# Nanobody design against ribosomal protein bS20

The target is small ribosomal subunit protein bS20 from Spirochaetota.

Target sequence: MAIHKSVLKRERQTDVARLRNRIIKSKVHTAKLRLEQAIISKDKEDSYARLSTFMSEVDKSVKRGIFQRNKGARLKSRATKKVKIAFNEMLVK

Starting nanobody, numbered sequentially like the target: QVQLVESGGGLVQPGGSLRLSCAASGSFAKYGAVGWYRQAPGKQRELVAHIFNEELISYADSVKGRFTISRDNAKNTVYLQMNSLKPEDTAVYYCNEKVYIGLSGPSSPPRSRDSWGQGTQVTVSS

Folding the sequences together gives this model.
Amino acid sequence: MAIHKSVLKRERQTDVARLRNRIIKSKVHTAKLRLEQAIISKDKEDSYARLSTFMSEVDKSVKRGIFQRNKGARLKSRATKKVKIAFNEMLVK
Amino acid sequence: QVQLVESGGGLVQPGGSLRLSCAASGSFAKYGAVGWYRQAPGKQRELVAHIFNEELISYADSVKGRFTISRDNAKNTVYLQMNSLKPEDTAVYYCNEKVYIGLSGPSSPPRSRDSWGQGTQVTVSS
């Protein structure tokens, strides 16, 4: 019995996409943890750097369809608010 | 890397106001800090105000309530509205963009790439 080439190609593409999406989701989780650690340490400069990294990883996840656009926006807004509160910063309107 | 040009400095009496502008040759980085530093004669350069990630604003304690930072992304420009100016505000004011790089681990110090303008003189005197 011969399997059609298009079926085999589709299976390989699905496996690659699943692995790639898992890696991207893991990077978001790691970036969130590192941001939280920087905030707990009261390191403002490191917290700014980690927030920037987290927001970039969330944007990648939204671009890849892993997170909905509204979920991505909520994640970034919540992380920004944590930094604002931790260091008594102001928000741009 | 963008080029930054400041303008709007000058001589003003105490209690007066000035508005500084910083025009960039291109778009500022989406995630980074854009803002103003100042250096008085014989003193170290110090942060005055910055906007971080287009969302967070930080001011030096000495300027809170008197200075307002803003930006216009369509014009690639950052502004510093300086009100209630004091002789202590006399300095060269520099525009800066800071973009963070090299964030490989939790114990790694943050690295940044900075762009600086040439500066604009602000003098507050009777």

All structures and binding effects here are computed rather than measured, and may be mistaken.

## 1. Positions 52 and 54

The binder's CDR2 takes two replacements, F to W at position 52 and E to M at position 54. F52 rests against target Y48 and L51, while E54 grazes V92. Predicted affinity is essentially unchanged, and neither is kept. W52 trades L51 for E45 and A49, and M54 makes no lasting contact.

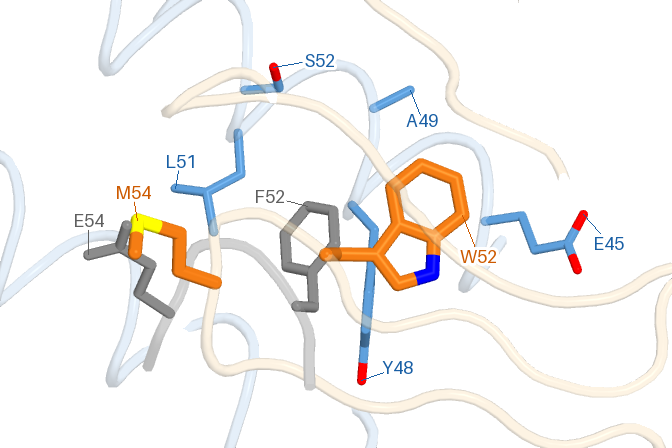
Replacements at 52 and 54 near target Y48 and L51, with old side chains gray, new ones orange and target residues blue. In every panel, a dashed line is a polar contact in that particular model; the text follows the consensus of the predictions, so the two can differ.

## 2. Position 100

In CDR3, Y to F at position 100 removes the hydroxyl from a residue that hydrogen-bonds to target E45 and lies against E45, Y48 and A49. The calculation shows no clear preference, so Y stays. F100 contacts Y48, A49 and S52, suggesting that the hydrogen bond is dispensable.

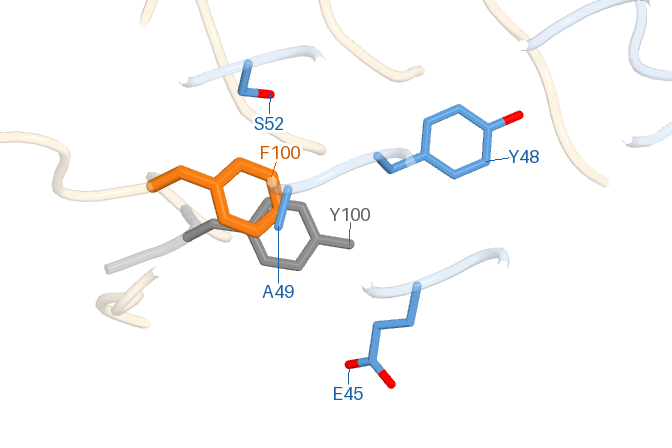
Y to F at position 100, with target E45, Y48, A49 and S52.

## 3. Position 58

S to F at position 58 replaces a CDR2 serine hydrogen-bonded to target K44 and E89. The modelled interaction is about as strong, and S remains. F58 leans on E89, perhaps making up for the lost polar contacts.

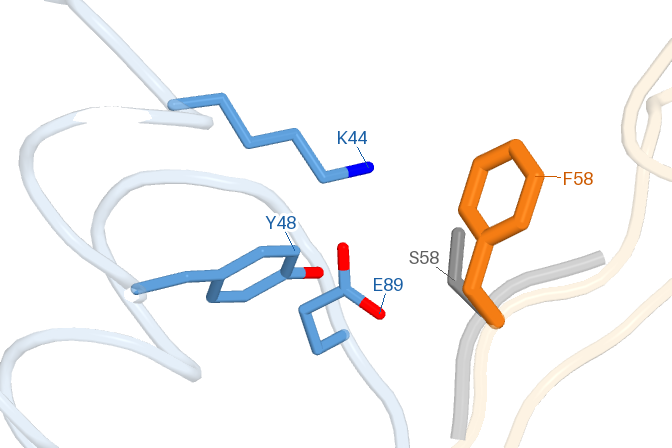
S to F at position 58, with target K44, Y48 and E89.

## 4. Positions 58 and 100

S to G at position 58 accompanies Y to F at position 100, removing the hydroxyls that bond to target K44 and E89, and to E45, respectively. The predicted effect is neutral, and the current lead stands. F100 sits as before, while G58 hardly reaches E89, so the serine's bonds probably contribute little.

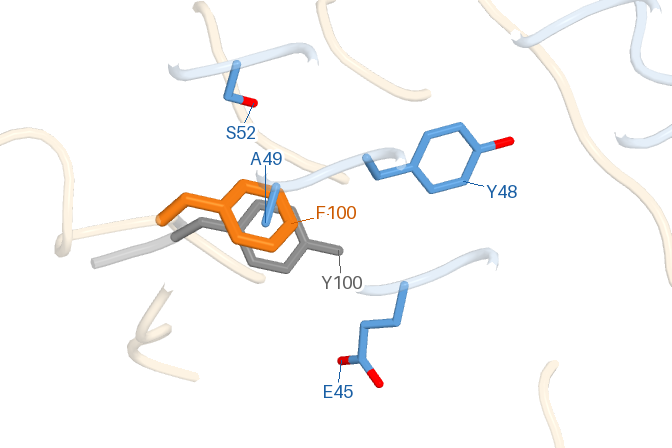
Y to F at position 100 in the paired design, beside target E45, Y48, A49 and S52.

## 5. Positions 55 and 56

This trial combines E to L at position 55 with L to N at position 56. Binder E55 hydrogen-bonds to target T80 and pairs backbones with V92; L56 nestles against T80, V83, K84 and E89. Predicted affinity decreases, and both are dropped. L55 now contacts Y48, T80 and K84, and N56 contacts Y48 and E89. The backbone bonds from binder 55 to V92 and binder I57 to M90 disappear, a plausible cost that cannot be assigned to either replacement alone.

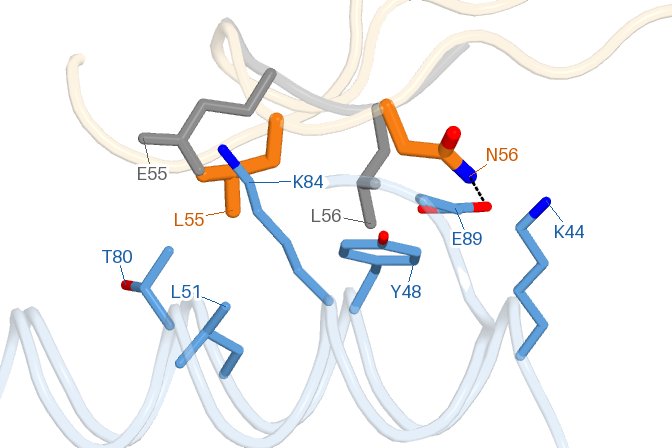
Replacements at 55 and 56 near target Y48, T80, K84 and E89, with the old binder overlaid on the new pose.

## 6. Position 56

L to Y at position 56 puts an aromatic ring where leucine meets target T80, V83, K84 and E89. The calculation strongly disfavors it, and L is retained. No reliable binding arrangement emerges, so a poor fit of the ring is only a conjecture.

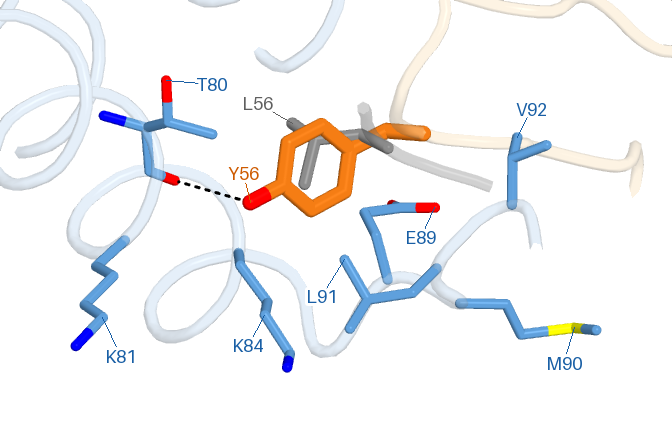
L to Y at position 56, with target T80, K84 and E89 to V92.

## 7. Positions 104 and 109

S to G at position 104 and P to R at position 109 alter CDR3 residues with no persistent target contact. The design is predicted to bind better and becomes the current lead. G104's backbone hydrogen-bonds to target R34, while R109 forms salt bridges with D43 and E45 and rests on D46. Binder L103 also gains contacts with K27, R50 and E57. A positive charge at this acidic patch is an appealing explanation, although the glycine may contribute.

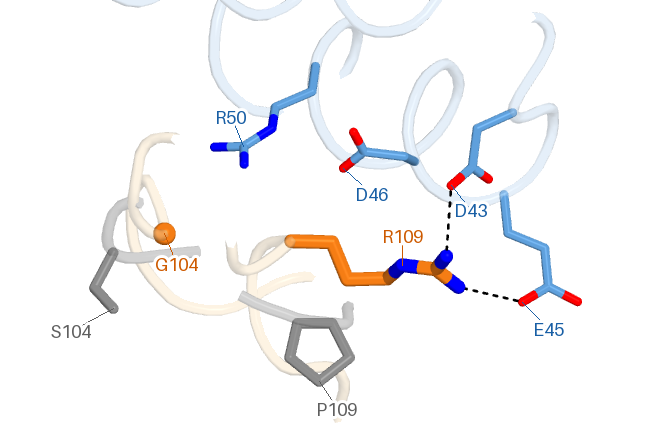
Replacements at 104 and 109, with target D43, E45, D46 and R50.

## 8. Positions 56 and 103

L to G at position 56 comes with L to R at position 103. Binder L56 covers target T80, V83 and K84; L103 touches K27, T53 and E57 and bonds to R50 through its backbone. The modelled interaction gets much weaker, and neither is adopted. G56 makes only glancing contacts, binder I57 loses its backbone bond to M90, and R103 lies near the positive K27 and K60. Lost packing and charge repulsion may both be responsible.

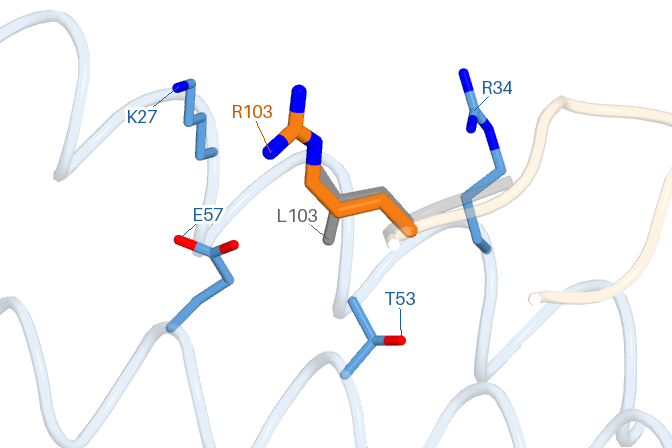
L to R at position 103, with target K27, R34, T53 and E57.

## 9. Positions 32 and 58

The replacements are G to E at position 32, in CDR1, and S to N at position 58. G32 brushes target S52, and binder S58 bonds to K44 and E89. Predicted affinity holds level, leaving the current lead in place. E32 finds no stable partner, while N58, polar like serine, keeps the K44 bond and rests on E89.

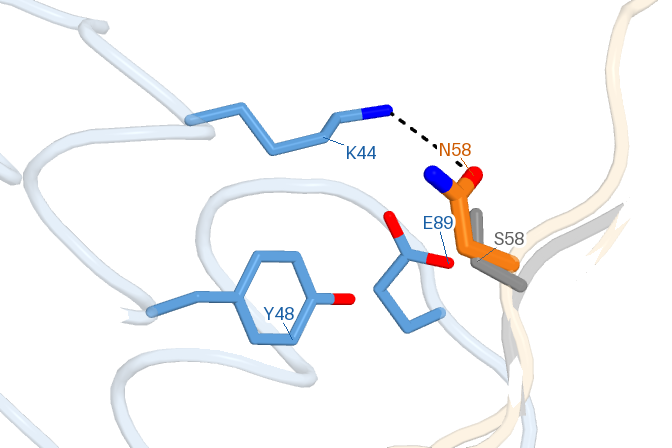
S to N at position 58, with target K44, Y48 and E89.

## 10. Position 55

E to V at position 55 replaces the glutamate that hydrogen-bonds to target T80 and pairs backbones with V92. The calculation is indifferent, and E stays. V55 still touches T80 and preserves the backbone pairing, which may matter more than the side-chain bond.

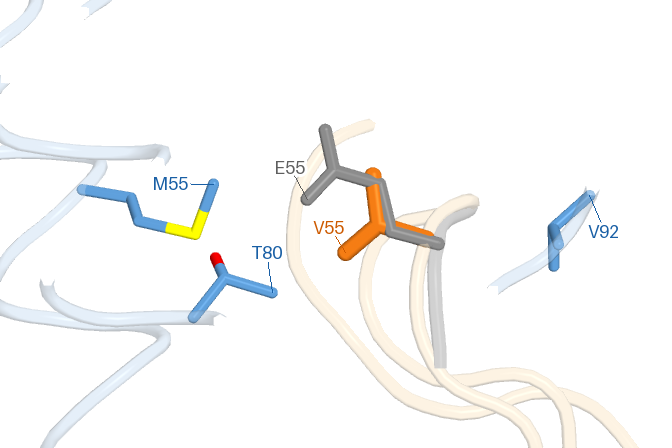
E to V at position 55, with target M55, T80 and V92.

## 11. Positions 58 and 100

S to Y at position 58 joins Y to N at position 100. The serine bonds to target K44 and E89; the tyrosine, in the current lead, lies on A49 and S52. The predicted effect is negative, so both are discarded. Y58 packs against the serine's former partners, and N100 retains only A49. Since position 58 has tolerated varied side chains, losing the ring at 100 is the likelier cause, though it is not tested alone.

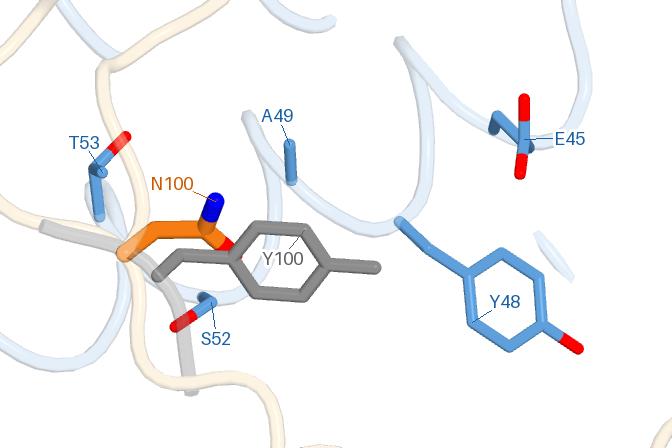
Y to N at position 100, with target Y48, A49 and S52.

## 12. Positions 53 and 56

N to S at position 53 is paired with L to Y at position 56. Binder N53 bonds to target S52 and touches M55, while L56 sits on T80, V83 and K84. This variant is predicted to bind worse and is set aside. S53 scarcely reaches M55. Y56 bonds to the T80 backbone and contacts K84 and E89, but not V83, and binder E55 loses T80. Trial 6 makes the tyrosine the main suspect.

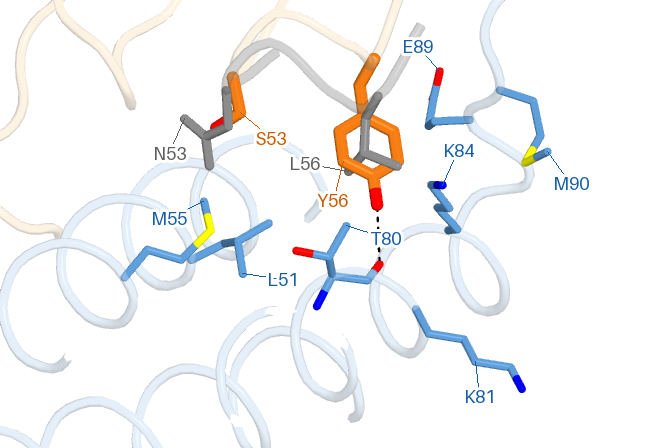
Replacements at 53 and 56, with target M55, T80, K84 and E89.

## 13. Position 100

Y to F at position 100 is now made in the current lead, where the ring contacts target A49 and S52. Predicted affinity barely moves, and Y remains. F100 keeps the same partners, consistent with the ring doing the work.

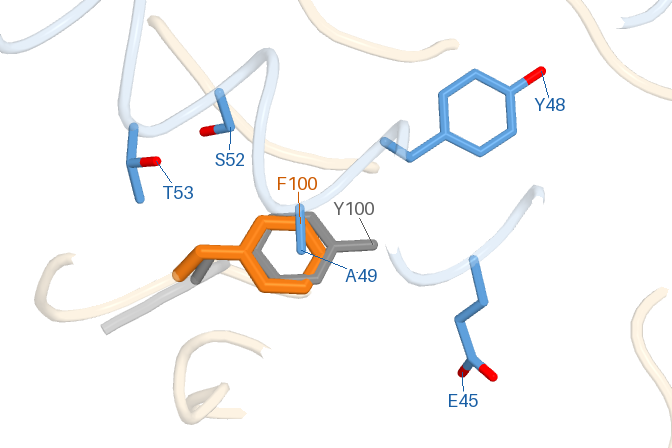
Y to F at position 100, with target A49, S52 and their neighbours.

## 14. Positions 56 and 109

L to W at position 56 and R to H at position 109 change the leucine on target T80, V83 and K84 and the arginine paired with D43 and E45. The calculation disfavors the combination, and it is not kept. W56 bonds to Y48 but leaves T80, and binder I57 loses its backbone bond to M90. H109 bonds to D46 without forming salt bridges. Either the added bulk or the lost charge could explain the decline.

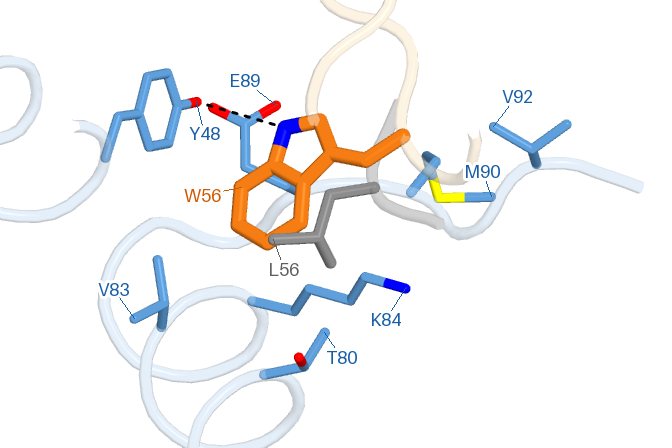
L to W at position 56, with target Y48, T80, V83 and K84.

## 15. Position 103

L to E at position 103 introduces a negative charge where leucine touches target K27, T53 and E57. The modelled interaction is little changed, and L stays. E103 forms a salt bridge with K27 but also approaches the negative E57, so attraction and repulsion may cancel.

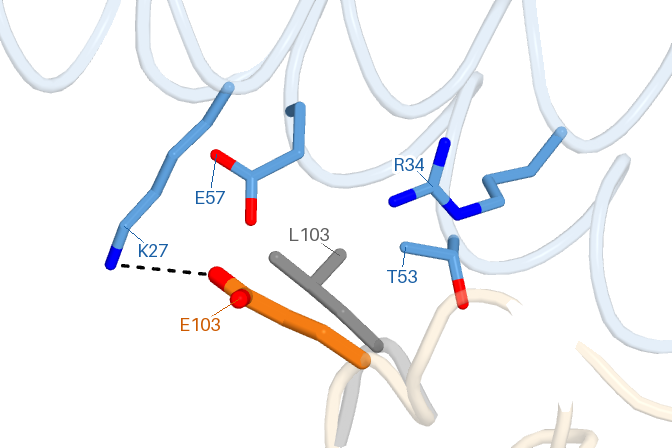
L to E at position 103, with target K27, R34, T53 and E57.

## 16. Position 32

G to S at position 32 adds a small side chain where glycine skims target S52. Predicted affinity increases, and the replacement is kept. S32 has no sustained target contact. Elsewhere, binder Y31 gains a backbone bond to S52, F52 reaches M55 and L56 reaches Y48, while N53 loses its contacts. Similar shifts occur in trial 9 without benefit, so the contacts do not readily explain the gain.

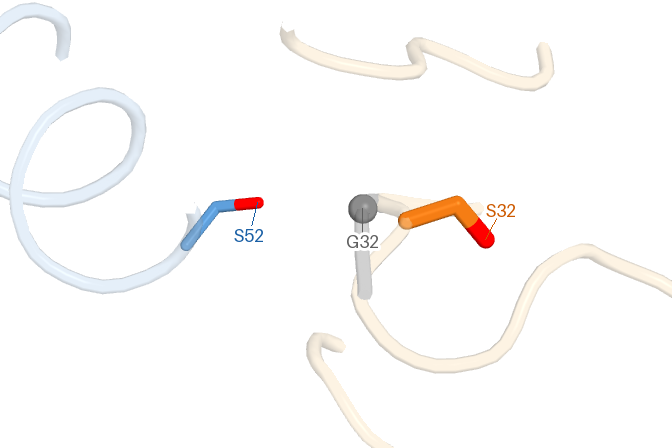
G to S at position 32, with target S52.

## What the predictions favor

The best design carries G to S at position 32, S to G at position 104 and P to R at position 109. It is predicted to bind far better than the start, with a confidently modelled interface.

Final sequence: QVQLVESGGGLVQPGGSLRLSCAASGSFAKYSAVGWYRQAPGKQRELVAHIFNEELISYADSVKGRFTISRDNAKNTVYLQMNSLKPEDTAVYYCNEKVYIGLGGPSSRPRSRDSWGQGTQVTVSS

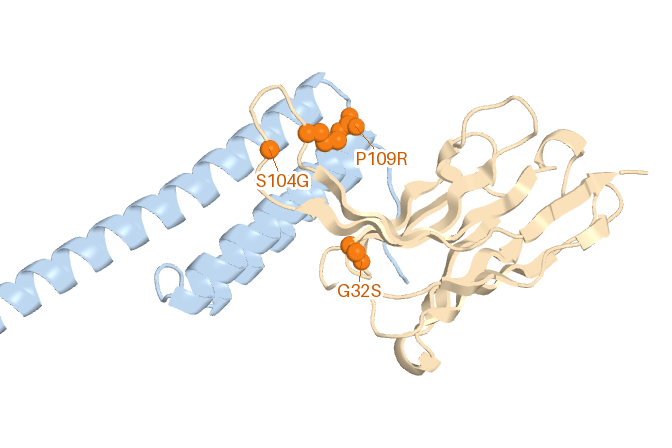
The final complex, with the target pale blue, the binder pale orange and the changed side chains as orange spheres.

Binder Y31, F52 and Y100 lay aromatic rings along the target helix from Y48 to D59, and binder K30 pairs with D59, although K30 and Y31 are never varied. Y or F serves at position 100. The predictions favor leucine at 56, against target T80, V83 and K84, with binder 55 and 57 pairing backbones with V92 and M90. They also favor arginine at 109, facing the acidic D43, E45 and D46 and tested together with glycine at 104, and serine at 32.

Position 58 accepts several side chains, 55 accepts valine, and 103 accepts glutamate. Replacing L56 is best avoided, since every design that does so is predicted to bind worse. On weaker evidence from paired replacements, the predictions also discourage losing the ring at 100, losing the charge at 109, or placing a positive charge at 103 near target K27 and K60.